# Fitting a Minibinder Around a Capsid Tyrosine

A tyrosine sits on a helix of our target, a minor capsid protein, with an aspartate on one side and a leucine on the other. A 76-residue minibinder meets it with its second and third helices. All structures and binding effects described here are computed, not measured.

Target sequence: MDTKQLDLDDRLADFFDKETGGTIMLGHMPENGQVSLLQDPGSAPTGAPYFNGNEPMSMQYEVLCSTQDYLTARQLLSPIANAISKISGETVQSQNGTFTCDHAEVTGFPFNQLVDTSGKMFWITNFIVYIDLIREE

Starting binder: SRSERLLARFQAVLQELRDLLQEAEDNGIDAEGIELLIGVVEEDYKEYDDDKREELVDDLEEDAAMLAEWIRAAAQ

The two are predicted to dock like this:
């Protein structure tokens, strides 16, 4: 049996595009006016593997935009925050059978700000997606 | 006037954010984002006309309430 790559990142990006009418960038820091989805460190099992070998996981993510003002950041990120609340096994489904989704939740301050070493301003929404990894070998 | 009422609302929500920053710090909650937000919105307000100022204040009042809930939940 082939080892399949977890497709959660792609399915989240597709879902956000559908819900917001935009185009989310995957895996890259945003240019001005763009919104990006990044997976963060700290994804971890939430419990022991099930008898069938599937494993419950929390998957750490952030969505961020680059802009200089609050209203623009809020306009870009608020639709994403609303979409996060709709993440479920019905709305986010693996296309290659590598996971089932349970739900997601926003963590931390909704518009957390980061300034990089060049002074570029980023606005961030952190969230966790809870899934079961499907281990079929 | 509209401008005077907007300024009073803006100053009140800024004070609310400063109070929330102090509450977060008192409880060991990382609140650097609140401090940065205050600085950004002060500059935004200076540059906006009254229509955008009203949108800013409306949104900021809503977000301050959500932030207060978040901080108080985290402090428990």
């Amino acid at each position: 049996m082939d080892t399949k790559q977890l497709d959660l990142d792609d399915r989240l990006a597709d879902f956000f595009d559908k819900e917001t009418g935009g185009t989310i960038m995957l895996g890259h820091m945003p240019e001005n006016g763009q919104v990006s989805l990044l997976q963060d460190p700290g994804s971890a099992p939430t419990g022991a593997p099930y008898f069938n070998g599937n494993e419950p996981m929390s998957m750490q993510y952030e969505v961020l935009c680059s802009t200089q003002d609050y209203l623009t950041a809020r306009q870009l990120l608020s639709p994403i925050a609303n979409a996060i609340s709709k993440i479920s096994g019905e709305t986010v489904q693996s296309q290659n059978g590598t996971f089932t989704c349970d739900h997601a939740e926003v963590t931390g301050f909704p518009f957390n700000q980061l300034v990089d070493t060049s002074g570029k301003m980023f606005w961030i929404t952190n969230f966790i997606v809870y899934i079961d990894l499907i281990r079929e070998e | 006037s509209r401008s005077e009422r907007l300024l009073a609302r803006f100053q009140a929500v800024l004070q609310e954010l400063r109070d929330l920053l102090q509450e977060a710090e008192d409880n060991g909650i990382d609140a650097e984002g609140i401090e940065l937000l205050i600085g950004v919105v002060e500059e935004d307000y200076k540059e906006y006309d009254d229509d955008k100022r009203e949108e800013l204040v409306d949104d900021l009042e809503e977000d301050a309430a959500m932030l207060a809930e978040w901080i108080r939940a985290a402090a428990q």

Every change is to the binder. Each mutant is built from, and compared with, the current lead, the best design so far.

## 1. D44N

Q: Binder Asp44 hydrogen-bonds to the backbone of target Tyr70, beside target Asp69. What does asparagine do here?

A: The predicted effect is positive, and this becomes the current lead. Asn44 bonds to the target backbone at Gln68 and Tyr70. The neutral amide probably relieves repulsion from Asp69 while supplying a hydrogen-bond donor.

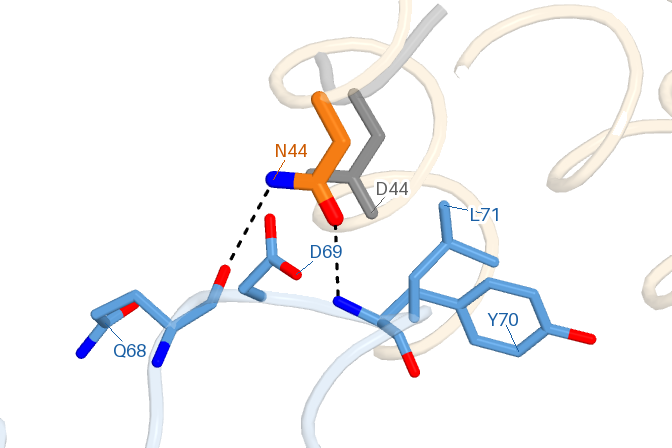
D44N, with the old side chain gray, the new one orange, and target Gln68, Asp69, Tyr70 and Leu71 blue. Here and below, any dashes link polar atoms that lie close in one sampled model; a bond that most other predictions lack is treated as absent in the text.

## 2. V40N

Q: Binder Val40 rests against target Met121 and Trp123. What if it turns polar?

A: Predicted binding holds steady, and the change is dropped. Asn40 keeps those contacts and bonds to target Gln68's backbone, perhaps offsetting the cost of burying an amide.

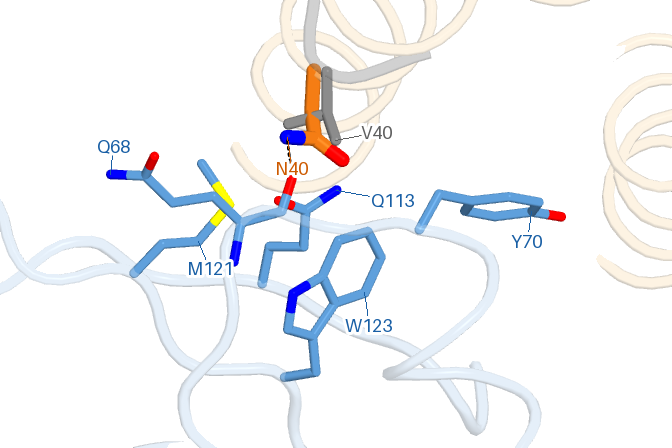
V40N near target Gln68, Met121 and Trp123.

## 3. L37Y+D59N+L60F

Q: Binder Leu37, Asp59 and Leu60 surround target Tyr70, with Asp59 salt-bridged to target Arg74. How do two rings and an amide compare?

A: The predicted effect is neutral, so the current lead stays. Tyr37 additionally reaches target Phe109, Asn59 hydrogen-bonds to Arg74, and Phe60 retains only its backbone bond to Tyr70. Gains and losses may cancel.

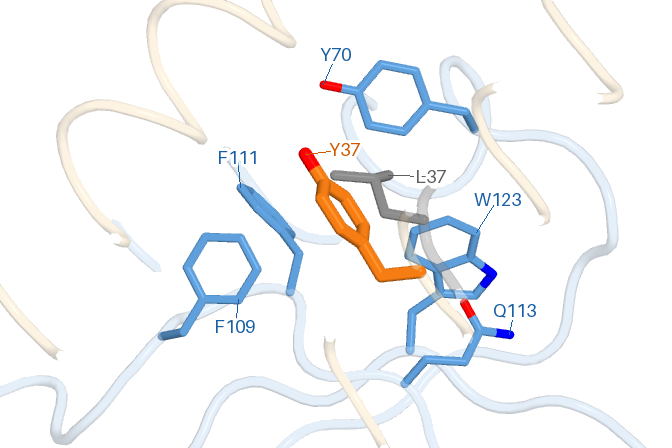
L37Y near target Tyr70, Phe109 and Trp123.

## 4. D63E

Q: Binder Asp63 hydrogen-bonds to target Tyr70 and pairs with target Arg74. Does a longer acid matter?

A: The modelled interaction is about the same, and Asp63 stays. Glu63 loses the salt bridge but keeps the Tyr70 bond, suggesting that this bridge is dispensable.

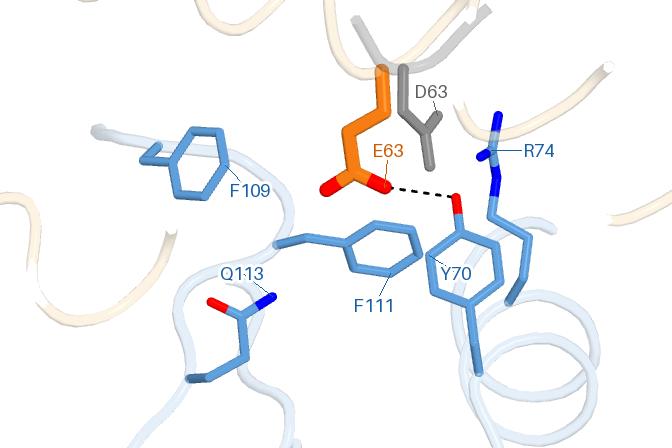
D63E near target Tyr70, Arg74 and Phe111.

## 5. L37H

Q: Binder Leu37 nestles against target Tyr70 and Trp123. How does histidine fare?

A: The modelled interaction gets weaker. His37 keeps the same partners, but binder residues 59 and 60 lose their backbone bonds to Tyr70. A polar imidazole may suit these aromatic surroundings less well.

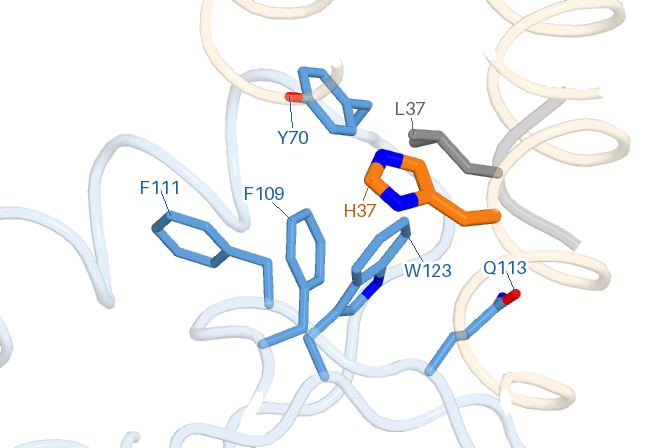
L37H near target Tyr70 and Trp123.

## 6. L37G+K52V+L60G

Q: Binder Leu37 and Leu60 touch target Tyr70, and binder Lys52 touches target Leu71. What if all three shrink?

A: The predicted effect is strongly negative, and the binder cannot be placed reliably. The glycines probably remove packing and destabilize the helices, though no change is isolated.

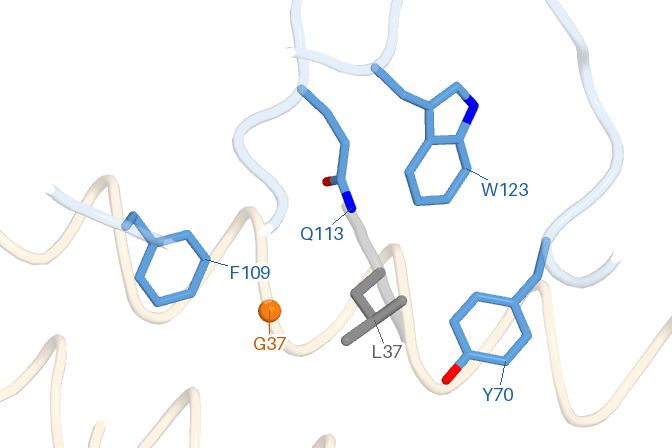
L37G laid onto the current lead's pose, near target Tyr70 and Trp123.

## 7. E25I+D59L+W70S

Q: In the binder, Glu25 has no steady target partner, Asp59 pairs with target Arg74, and Trp70 leans on target Phe109. What does replacing them do?

A: The modelled interaction gets stronger, and all three changes join D44N in the current lead. Leu59 lies against target Tyr70 and Arg74 without the salt bridge, Ser70 grazes target Gly108 and Phe109, and Ile25 stays unengaged. Leucine may be cheaper to bury than aspartate, but the credit cannot be divided.

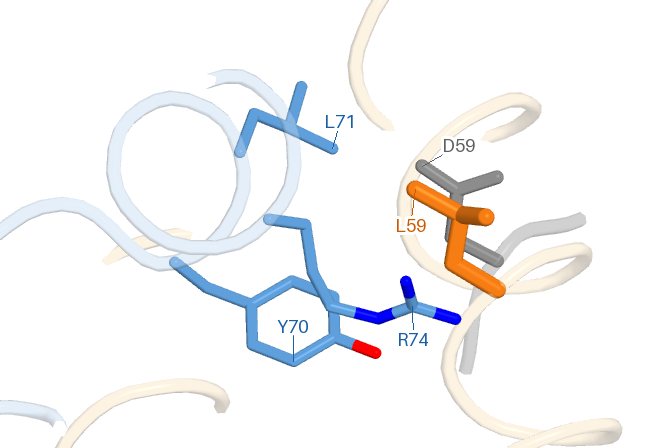
D59L near target Tyr70, Leu71 and Arg74.

## 8. L59W+M66I+L67W

Q: Binder Leu59 meets target Tyr70 and Arg74, while binder Met66 and Leu67 cover the target's Phe109 loop. What comes of two tryptophans and an isoleucine?

A: A much weaker modelled interaction. The tryptophans keep those neighbours, but residue 59 loses its backbone bond to Tyr70, and Ile66 touches only target Pro110. Crowding is plausible.

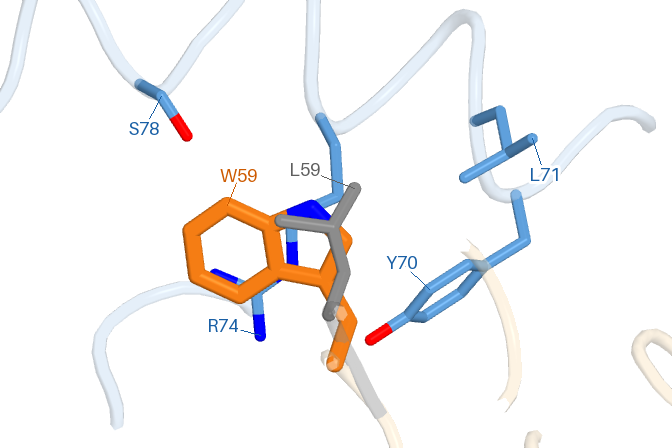
L59W near target Tyr70 and Arg74.

## 9. A12E

Q: Binder Ala12, in the first helix, has no lasting target contact. Does adding a charge register?

A: Predicted binding is essentially unchanged, presumably because Glu12 also lies outside the interface. Alanine stays.

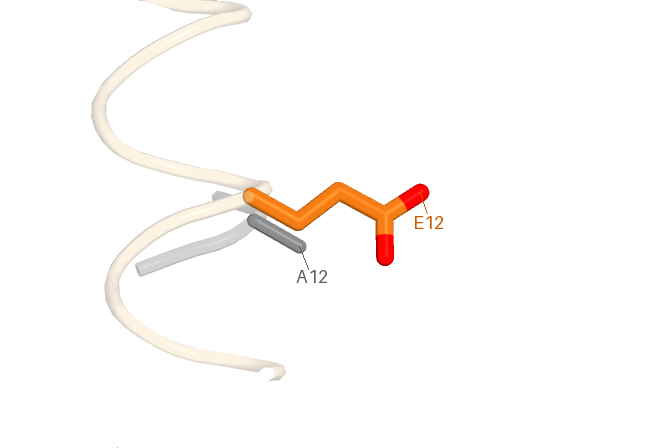
A12E, with no target residue close enough to draw.

## 10. E42K+Y48Q+S70W

Q: Binder Glu42 has no steady target partner, Tyr48 engages target Asp69 and Leu71, and Ser70 skims target Phe109. What if all three change?

A: Here the predicted effect is negative. Gln48 keeps a hydrogen bond to Asp69 but loses Leu71, Trp70 settles on target Gly108 and Phe109, and Lys42 stays unengaged. Losing the tyrosine ring may be responsible.

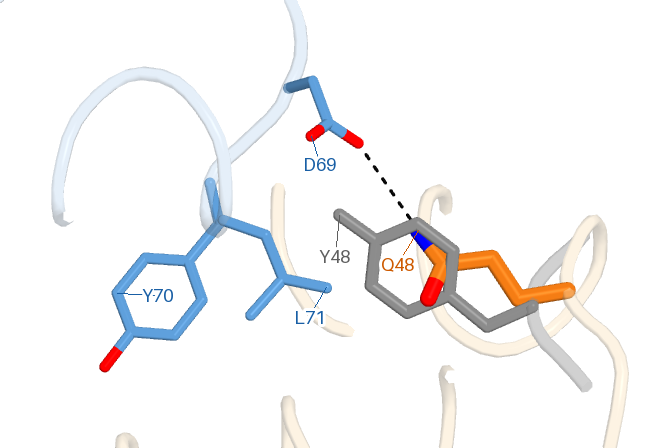
Y48Q near target Asp69 and Leu71.

## 11. L67E

Q: Binder Leu67 sits against target Phe109. How does glutamate compare?

A: It weakens the modelled interaction. Glu67 only brushes Phe109, probably because a carboxylate prefers water to a nonpolar ring.

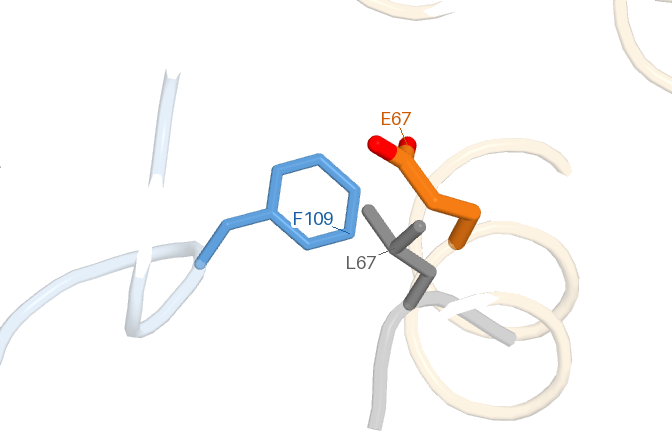
L67E beside target Phe109.

## 12. E61K

Q: Binder Glu61 makes no consistent target contact. What does reversing its charge do?

A: The predicted effect is neutral, and Glu61 stays. Lys61 finds no target partner either, which likely explains the result.

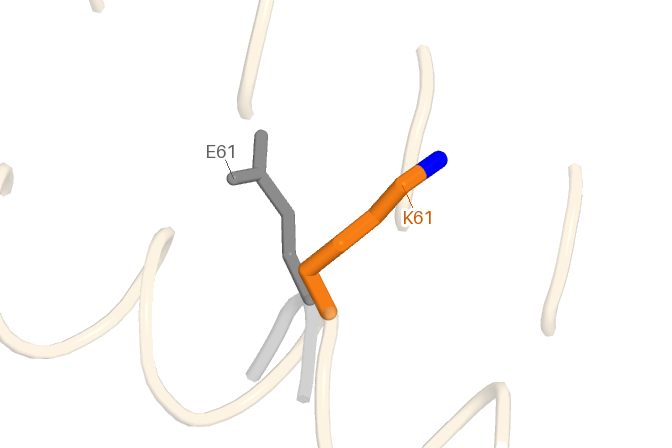
E61K, with no target residue near enough to show.

## 13. L36F+L37F+D63F

Q: Binder Leu36 and Leu37 cover the target's strands, and binder Asp63 links to target Tyr70 and Arg74. What if each becomes phenylalanine?

A: The modelled interaction gets far weaker. Phe36 loses target Gln113 and Leu114, Phe37 keeps its partners, and Phe63 disengages. Lost polar bonds and added bulk could both contribute.

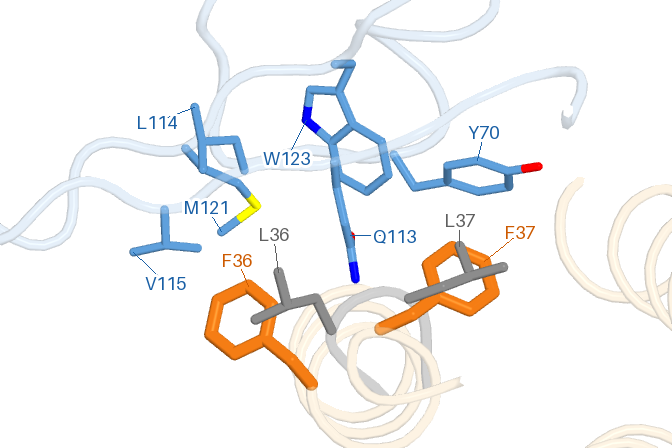
L36F+L37F near target Tyr70, Gln113, Val115 and Trp123.

## 14. V41I

Q: Binder Val41 touches target Tyr70. What does one more carbon do?

A: Its predicted effect is strongly negative. Ile41 still touches Tyr70, but the backbone bonds from binder Leu59 and Leu60 to that tyrosine disappear. The extra bulk may nudge the ring out of position.

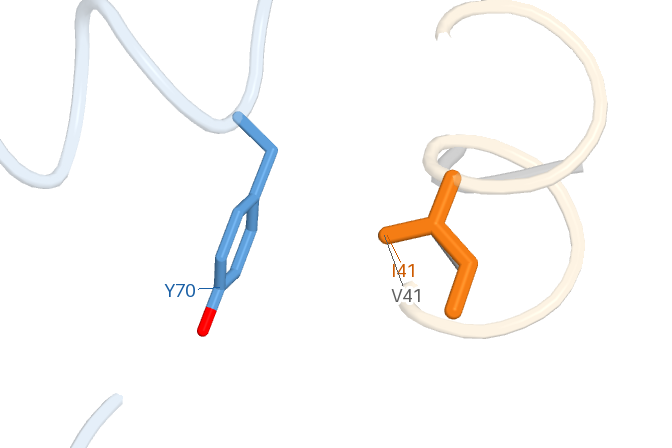
V41I beside target Tyr70.

## 15. N44Y

Q: Binder Asn44 bonds to the target backbone at Gln68 and Tyr70. What happens with tyrosine?

A: The modelled interaction weakens sharply. Tyr44 keeps the Gln68 bond and lies against target Asp69 and Tyr70, but loses the Tyr70 bond. Binder Leu36 and Leu37 shed strand contacts, suggesting that the ring displaces their helix.

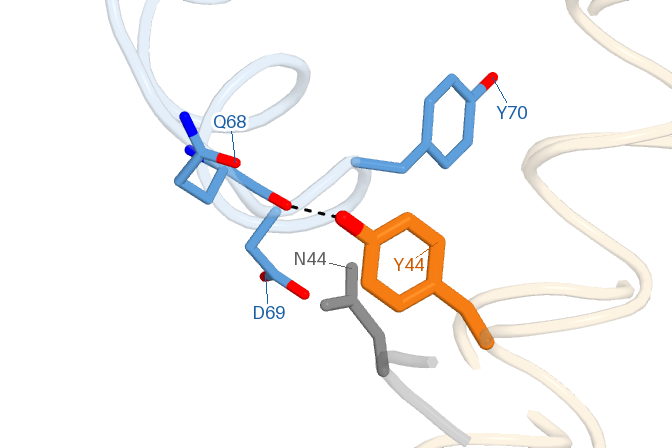
N44Y near target Gln68, Asp69 and Tyr70.

## 16. K52L

Q: Binder Lys52 lies along target Leu71. How does a leucine pair fare?

A: The predicted effect is large and negative. Leu52 still meets Leu71, while binder Tyr48 loses its packing with target Asp69 and its bond to Leu71's backbone. Branching may disturb Tyr48, though the contacts don't fully explain the drop.

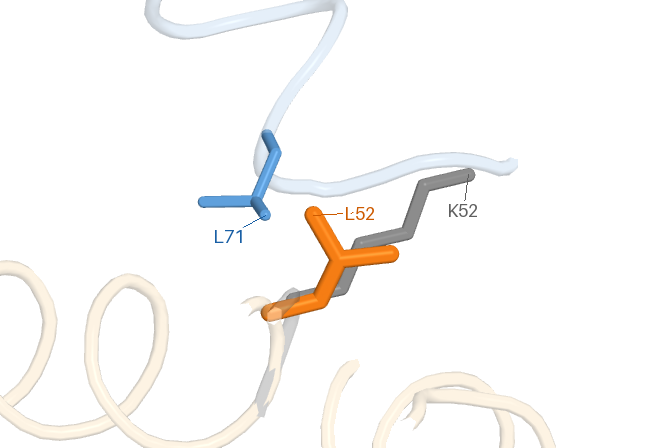
K52L beside target Leu71.

## 17. G39A+L59A+M66Q

Q: Binder Gly39 has no steady target partner, Leu59 touches target Tyr70 and Arg74, and Met66 spans target Phe109 to Phe111. What do two alanines and a glutamine bring?

A: A weaker modelled interaction. Ala59 loses Tyr70, Gln66 loses Phe111, and Ala39 adds no contact. Reduced nonpolar coverage is a likely cause.

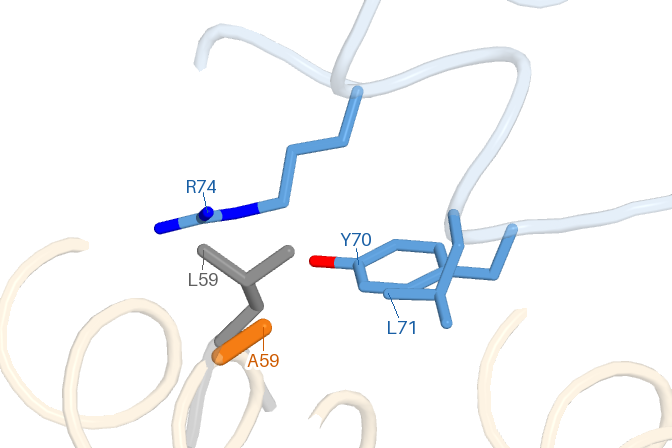
L59A near target Tyr70 and Arg74.

## 18. L37R+N44K+E55W

Q: Binder Leu37 touches target Tyr70 and Trp123, Asn44 bonds to the target backbone, and Glu55 meets target Leu71. What about two positive charges and a tryptophan?

A: The predicted effect is strongly negative, with no dependable binding arrangement. Burying arginine and losing Asn44's bonds are possible causes.

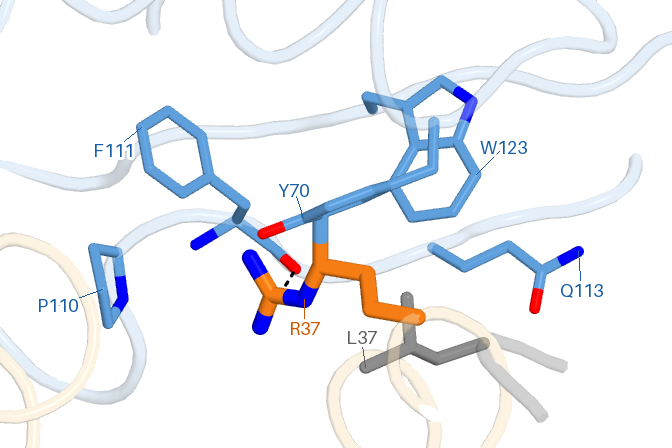
L37R near target Tyr70, Gln113 and Trp123.

## 19. Y48M

Q: Binder Tyr48 both touches and hydrogen-bonds to target Asp69 and Leu71. How does methionine compare?

A: The modelled interaction becomes much weaker. Met48 retains only nonpolar contact with Leu71. Together with Gln48 in mutant 10, this suggests that the position benefits from both ring and hydroxyl.

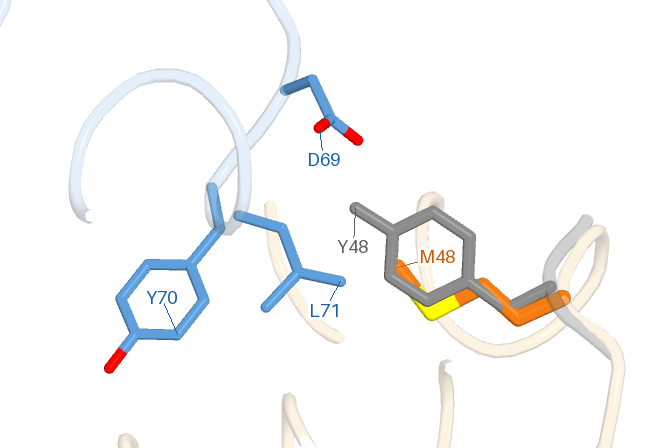
Y48M near target Asp69 and Leu71.

## What this target wants

The best design is mutant 7, carrying E25I+D44N+D59L+W70S. Its predicted interaction is far stronger than the starting binder's.

Final binder: SRSERLLARFQAVLQELRDLLQEAIDNGIDAEGIELLIGVVEENYKEYDDDKREELVDLLEEDAAMLAESIRAAAQ

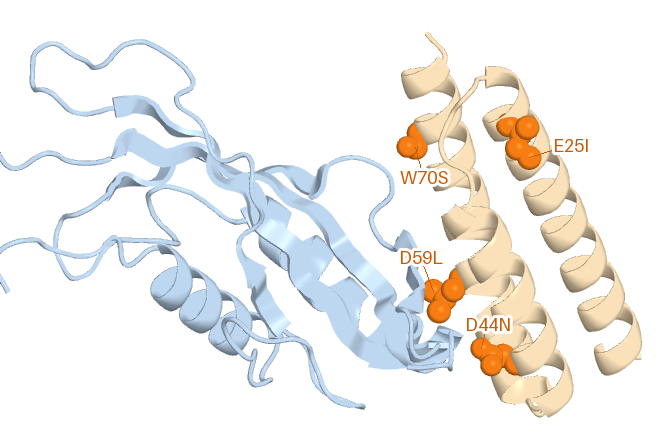
The final complex, with the target pale blue, the binder pale orange and the changed side chains as orange spheres.

The predictions favor a snug nonpolar collar around target Tyr70, including binder Leu37, Val41, Leu59 and Leu60, with Asp63 supplying a hydrogen bond. Even isoleucine appears too large at 41. At 37, histidine is disfavored, while tyrosine is tolerated in one combination. Support for Leu59 comes only from combined changes.

Near target Asp69 and Leu71, they favor a compact, neutral amide at binder position 44, tyrosine at 48, and lysine over leucine at 52. Binder Leu36 and Val40 cover the target's strands, Met66 and Leu67 cover its Phe109 loop, and Glu62 and Asp63 pair with its Arg74.

The predictions argue against acids at binder positions 44 and 67, a large ring at 44, and stripping side chains from the collar. Charge changes away from the interface, at 12 and 61, make little predicted difference.